# Nanobody substitutions against an antibiotic biosynthesis monooxygenase

The target was an antibiotic biosynthesis monooxygenase from Gemmatimonadota. Its binding site combined helical, strand and loop surfaces, mixing charged and nonpolar side chains.

Target sequence: MPRTLTMSRVRVRAGAEGDYLAAIRELAALHEARGRHLWVFRGAGRPGRFLECSESRDADTHRTVAPATDGERRLEARIRAVAEYEPEAWDLWEEVRSES

Starting nanobody: QVQLVESGGGSVQAGGSLRLSCAASGSTSSLYIFGWFRQAPGKEREGVAALITRNGDTYYADSVKGRFTVSLDNAKNTVYLQMNSLKPEDTALYYCAARTKIDPYILSDLGYDYWGQGTQVTVSA

A model of the two together, with the target as the first chain:
């Protein structure tokens, strides 16, 4: 079925970009091992603004949550402490393939 | 500020069904996600299911997917967990929880602000 994506706009507290990037980089590496691919983009010319793109092979996979390890829970808490997400963070997008 | 009260727990034989209810009261308009969590003796609390209030989307732990269904009745501010095909491994204290902060970690218990007292579910072989 179609590949899926969330696109999460993030505002990071002034002075906390280093903490955010360190935590999200570690979390992305752990998610990669679970087949979840995460890219983080900096807002060009917009300090403290980032876009997180999380990809899964389909919506069913995306909406099925594996138990987080203690390490993952701590990383999530570090991100939550310095980052605010916009409500669209949970909106799921499906790939539209150009087929003939 | 927000109070959550679970009900509907009990004992059932394997293969049976139960429906848990969670009535929310207080300043509920700012709640973005309702979640169900469970904790068995000697185990860490784990996320079971969640519902995003803005669009009704639902998320499930792998261990319950296809057997459990979370739903929301907006008129009653009540969240339900329909549990079908119950197994002894589902035996746990079940908690309703809610959160006001938005992040992608939908079933991470550390992100939830409000918690109910828990209701016991016991599934015998």
């Amino acid at each position: 079925m179609p590949r899926t994506l969330t696109m999460s706009r993030v505002r990071v507290r002034a002075g906390a970009e280093g903490d955010y990037l360190a935590a999200i980089r570690e979390l992305a590496a752990l998610h990669e091992a679970r087949g979840r691919h995460l890219w983080v983009f900096r807002g060009a010319g917009r300090p403290g603004r980032f876009l997180e793109c999380s990809e899964s092979r389909d919506a069913d996979t995306h909406r099925t949550v594996a138990p987080a390890t203690d390490g993952e829970r701590r990383l999530e808490a570090r991100i939550r402490a310095v980052a605010e997400y916009e409500p669209e963070a949970w909106d799921l997008w499906e790939e539209v393939r150009s087929e003939s | 500020q927000v109070q959550l009260v679970e009900s509907g727990g009990g004992s059932v034989q394997a293969g049976g069904s139960l429906r848990l209810s969670c009535a929310a009261s207080g300043s509920t308009s700012s709640l973005y996600i309702f979640g169900w969590f469970r904790q068995a003796p000697g185990k860490e609390r784990e996320g079971v299911a969640a519902l995003i209030t803005r669009n009704g989307d639902t998320y499930y732990a792998d261990s319950v997917k296809g057997r459990f269904t979370v739903s929301l009745d907006n008129a009653k501010n009540t969240v339900y967990l329909q549990m079908n095909s119950l197994k002894p491994e589902d035996t746990a204290l079940y908690y309703c929880a809610a959160r006001t902060k938005i992040d992608p970690y939908i079933l991470s218990d550390l992100g939830y602000d409000y918690w109910g007292q828990g209701t016991q579910v016991t599934v015998s072989a």

All structures and outcomes described here were computed, and none was measured experimentally. Numbering is sequential along each chain rather than by an antibody scheme, and residues belong to the nanobody unless assigned to the target. Each candidate was built on, and compared with, the running best.

## 1. F34Y/T58W/Y105F/L110Q

F34Y/T58W/Y105F/L110Q was predicted to be beneficial and became the running best. In CDR2, T58 had only grazed target R63, whereas W58 made a backbone hydrogen bond to it. In CDR3, F105 preserved the tyrosine's packing against target L27, E76 and I79, and Q110 rested more firmly on target R73. Position 34 in CDR1 made no stable contact in either form. The gain could not be assigned to one substitution.

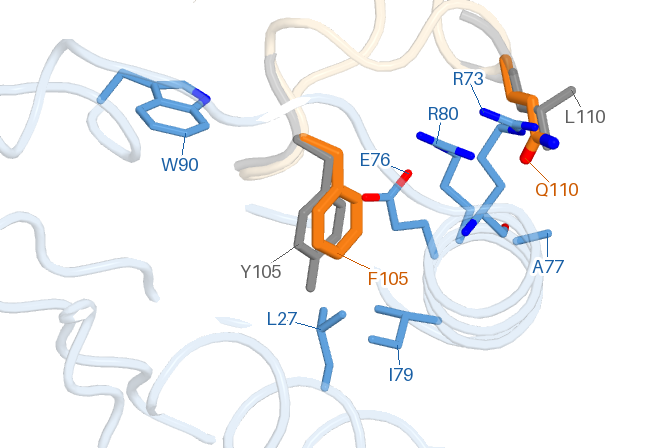
Y105F and L110Q near target L27, R73, E76 and I79, with old side chains gray, new ones orange and target residues blue. Only one of the repeated predictions is pictured each time, with dashes for its possible hydrogen bonds; some don't hold up in repeat predictions, and the text doesn't count them.

## 2. W58D

W58D was predicted to be deleterious. Aspartate retained the backbone hydrogen bond to target R63 and added a salt bridge, so the contacts did not explain the decline. A large aromatic side chain may suit this position better than an exposed charge pair.

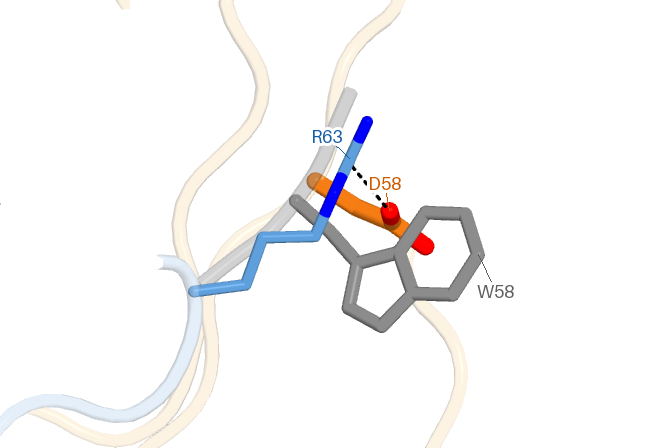
W58D beside target R63.

## 3. Y32W/R54S/N55Q/S108F

For Y32W/R54S/N55Q/S108F, the predicted effect was strongly deleterious, and no reliable binding mode emerged. Y32 had lain against target P87 and W90, R54 and N55 in CDR2 had engaged target D91, and S108 in CDR3 had hydrogen-bonded to target E76 and R80. Disturbing polar contacts on both loops at once may have been responsible.

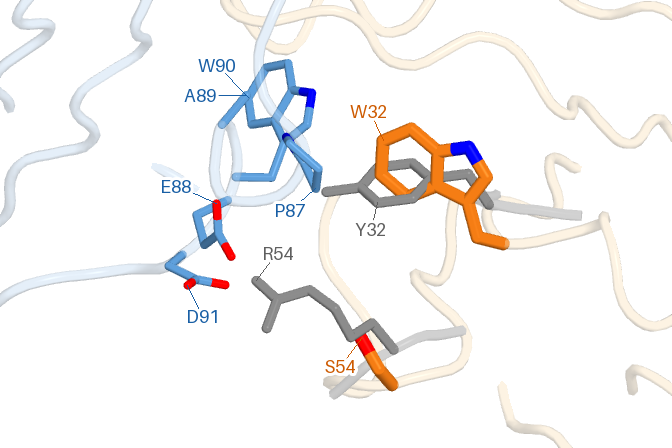
Y32W and R54S, overlaid on the earlier design's pose, near target P87, W90 and D91.

## 4. W58T/I102Y/L107Y/Q110L

The combination W58T/I102Y/L107Y/Q110L was predicted to be deleterious. The reversions at 58 and 110 gave up the hydrogen bond to target R63 and the packing on target R73. The CDR3 tyrosines gained no new partners, with Y102 still on target Y85, E86 and P87, and Y107 on target V65. Hydrogen bonds from Y59 and D103 to target W90 also disappeared.

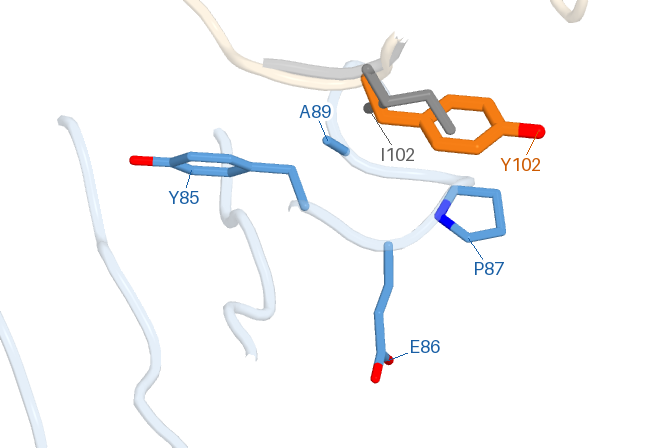
I102Y beside target Y85, E86 and P87.

## 5. I52K

I52K, in CDR2, was predicted to be beneficial and was carried forward. Isoleucine had offered only nonpolar contact with target W90. Lysine formed a salt bridge with target D91 and a hydrogen bond to the backbone of target A89. A long, positive side chain appeared to suit this acidic loop, even though D57 lost its salt bridge to target R63 and now lay near the like-charged target D91.

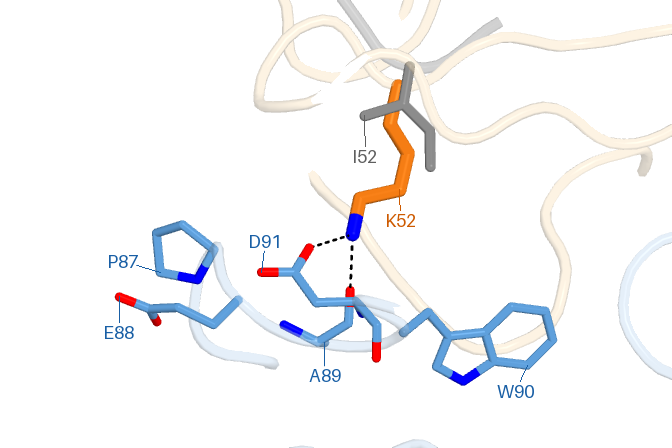
I52K beside target A89, W90 and D91.

## 6. Y32R/W58T/P104R/Q110L

A strongly deleterious effect was predicted for Y32R/W58T/P104R/Q110L. Positions 32 and 110 kept their packing on target P87 and R73, respectively. In CDR3, R104 paired with target E52 and hydrogen-bonded to target Y85, which proline had packed against. However, T58 lost contact with target R63, and framework Y60 lost its hydrogen bond to target D60 and its packing on target R63 and T64. These losses plausibly outweighed the new charge pair.

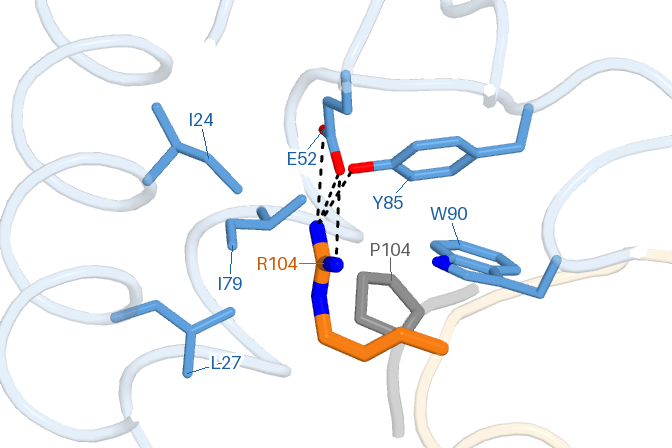
P104R among target L27, E52, Y85 and W90.

## 7. I106L

On its own, I106L in CDR3 was predicted to be deleterious. Isoleucine had packed against target W90, whereas leucine made no lasting contact. W58 also lost its packing on target R63, and Y59 its hydrogen bond to target H62. Shifting the side-chain branch apparently loosened the fit in this background.

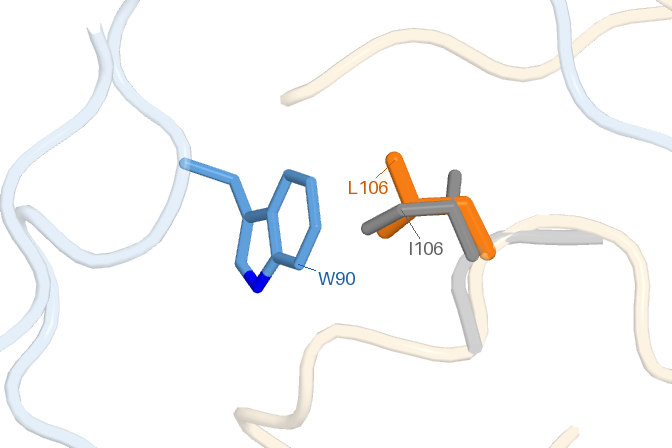
I106L beside target W90.

## 8. P104R

P104R alone was predicted to be deleterious. Arginine retained the proline's packing on target L27, Y85 and W90 and added a salt bridge to target E52. As in candidate 6, however, Y60 lost contacts with target D60, R63 and T64. Accommodating the long, charged side chain may have shifted the nanobody at the expense of this framework patch.

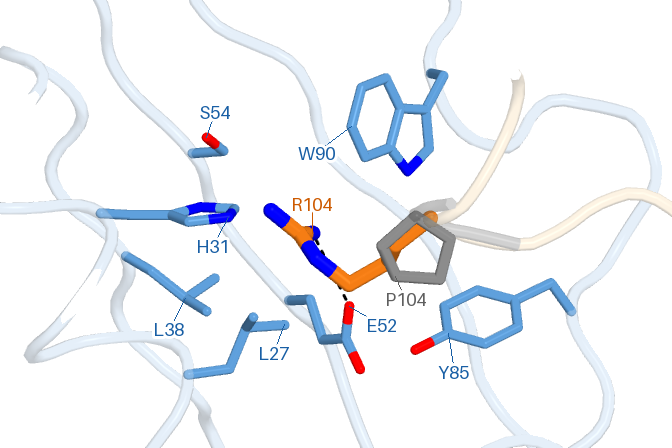
P104R surrounded by target L27, E52, Y85 and W90.

## 9. D57Y/I102L/I106S/L107V

D57Y/I102L/I106S/L107V was predicted to be strongly deleterious. In CDR2, Y57 removed the like-charge pairing with target D91, while in CDR3, V107 remained on target V65. However, L102 moved off target Y85 toward P87 and W90, and the small, polar S106 lost the packing on target W90. Y59 and Y60 also lost hydrogen bonds. Poorer nonpolar packing by CDR3 was a possible cause.

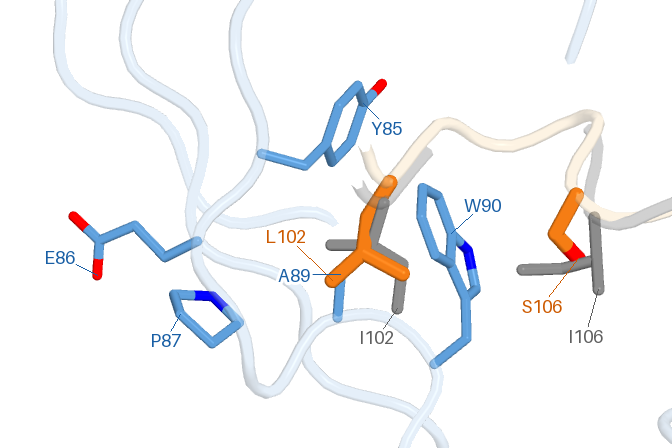
I102L and I106S near target Y85, P87, A89 and W90.

## 10. P104I

The predicted effect of P104I was neutral, and proline was retained. Isoleucine kept contact with target Y85 and W90 but not L27. Together with P104R, this suggested that the site tolerated a compact nonpolar residue better than a long, charged one.

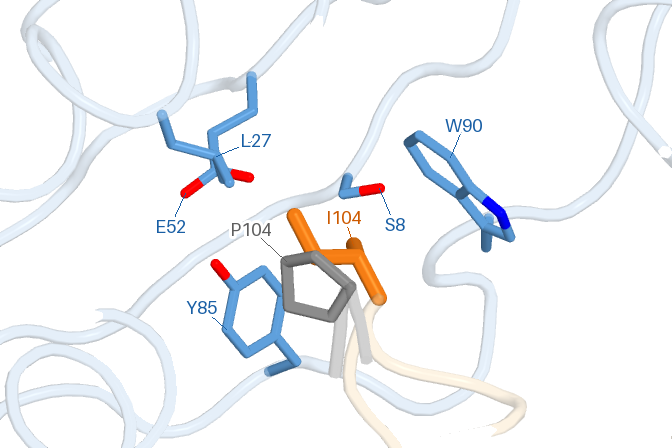
P104I near target L27, Y85 and W90.

## 11. N55K/W58E/R99Y/S108K

N55K/W58E/R99Y/S108K was predicted to be strongly deleterious and could not be placed reliably on the target. It replaced the hydrogen-bonding partners of target D91 (N55), R63 (W58) and E76 (S108). Removing the positive charge of CDR3 residue R99 from near target R80 evidently did not compensate.

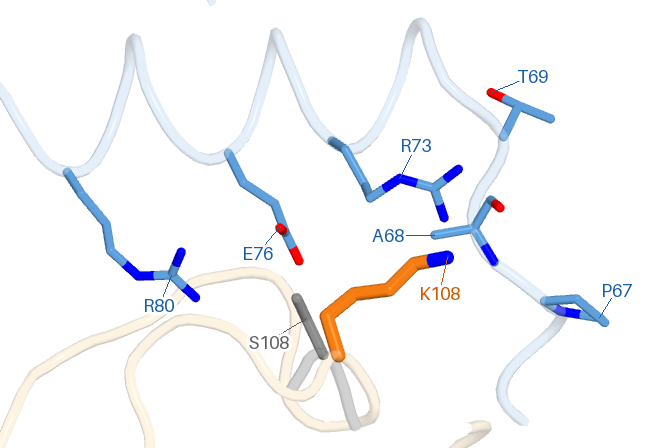
S108K, overlaid on the earlier design's pose, near target R73, E76 and R80.

## 12. N55L/W58F/P104T/G111P

With N55L/W58F/P104T/G111P, the prediction was strongly deleterious, and the binding mode was unresolved. Leucine could not reproduce the side-chain hydrogen bonding of N55 at target D91, and threonine put a hydroxyl where P104 had packed. W58 had contacted target R63, while G111 only brushed target R80, although proline there could have constrained CDR3. Every candidate lacking a reliable binding mode had replaced N55, but never in isolation.

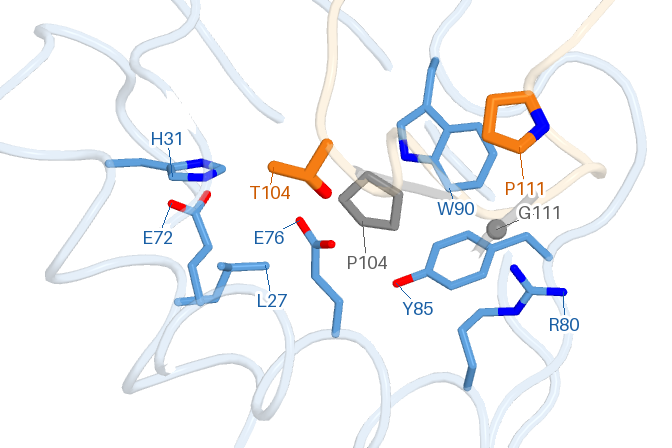
P104T and G111P near target L27, R80, Y85 and W90.

## 13. Y32W/K52G/I102Y/F105Y

Y32W/K52G/I102Y/F105Y was predicted to be deleterious. W32 lost contact with target P87, and G52 gave up the lysine's bonds to target A89 and D91. Y102 exchanged target A89 for E86 and P87, while Y105 added packing on target R80 and a hydrogen bond to target Y85. Given the benefit of I52K, removing the lysine probably contributed to the decline.

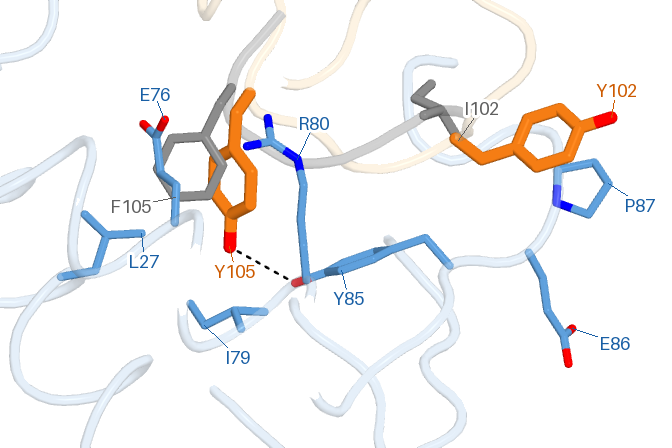
F105Y and I102Y near target L27, I79, R80, Y85 and P87.

## 14. Y32R/I33L/I106L/Q110L

The set Y32R/I33L/I106L/Q110L was predicted to be beneficial and became the running best. In CDR1, R32 stayed on target P87, and position 33 remained without stable contact. L110 extended its packing from target R73 to E76, and K52 added a hydrogen bond to the backbone of target P87. Unlike in candidate 7, L106 maintained contact with target W90. All but I33L had appeared in deleterious candidates, suggesting that their effects depended on the accompanying residues.

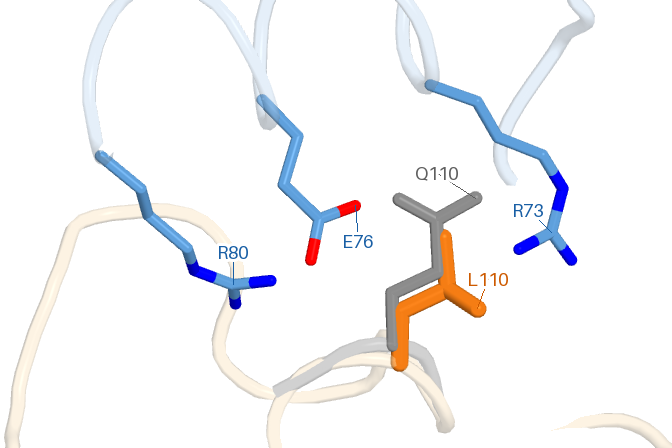
Q110L beside target R73, E76 and R80.

## 15. D103E/P104N/L107F/D109T

D103E/P104N/L107F/D109T, all in CDR3, was predicted to be deleterious. E103 kept the salt bridge to target R80 but approached the like-charged target E76. N104 traded packing on target W90 for hydrogen bonds to target E52 and Y85, and F107 remained on target V65. T109 lost the salt bridge to target R73. Poorer charge matching along the helix may have contributed.

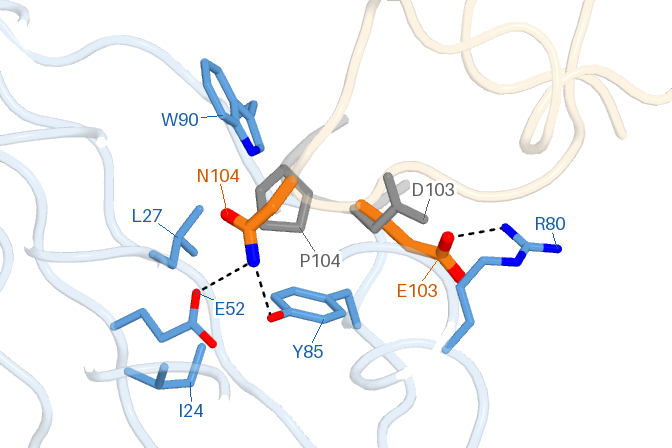
P104N and D103E near target E52, R80, Y85 and W90.

## 16. K52I

The reversion K52I was predicted to be deleterious. Isoleucine still packed on target W90 but lost the salt bridge to target D91 and the hydrogen bonds to the backbone of target P87, E88 and A89. This mirrored candidate 5 and supported a role for the lysine's charged tip.

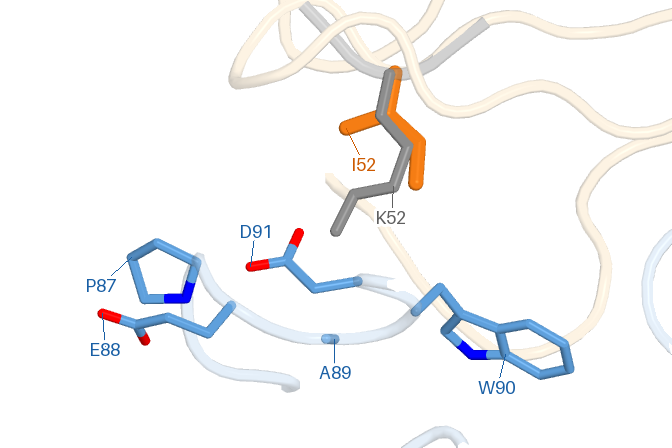
K52I beside target P87, E88, A89, W90 and D91.

## Final design and target preferences

Candidate 14 was the best overall, with a confidently modelled interface and a large predicted improvement over the start. It carried Y32R/I33L/F34Y/I52K/T58W/Y105F/I106L, with position 110 restored to leucine.

Final nanobody: QVQLVESGGGSVQAGGSLRLSCAASGSTSSLRLYGWFRQAPGKEREGVAALKTRNGDWYYADSVKGRFTVSLDNAKNTVYLQMNSLKPEDTALYYCAARTKIDPFLLSDLGYDYWGQGTQVTVSA

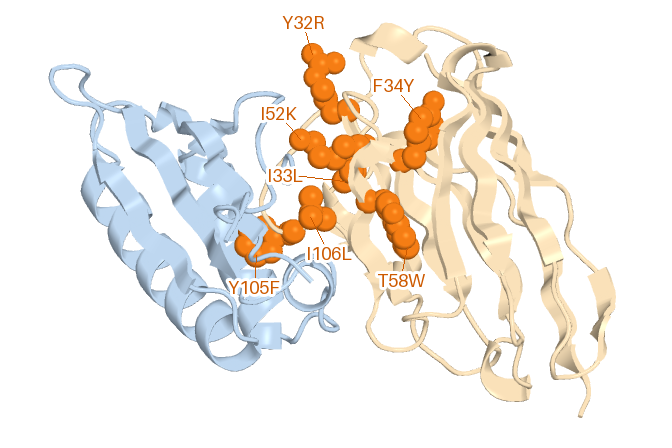
The final complex, with the target pale blue, the nanobody pale orange and side chains differing from the start as orange spheres.

The predictions most clearly favored lysine at 52, facing the backbone and acidic D91 of the target's P87–D91 loop, supported by R54 and N55. They preferred tryptophan to aspartate at 58, with Y59 and Y60 lying along the target's D60–V65 segment. In CDR3, they favored proline or isoleucine at 104 against target Y85 and W90. The best design also kept an aromatic residue at 105 on target L27 and I79, aliphatic residues at 102, 106 and 107, serine at 108 for target E76, and aspartates at 103 and 109 for target R80 and R73, although these preferences were less well isolated.

The predictions argued against polar or charged residues at 104, replacing N55 or S108 alongside other substitutions, and adding salt bridges at the cost of existing contacts.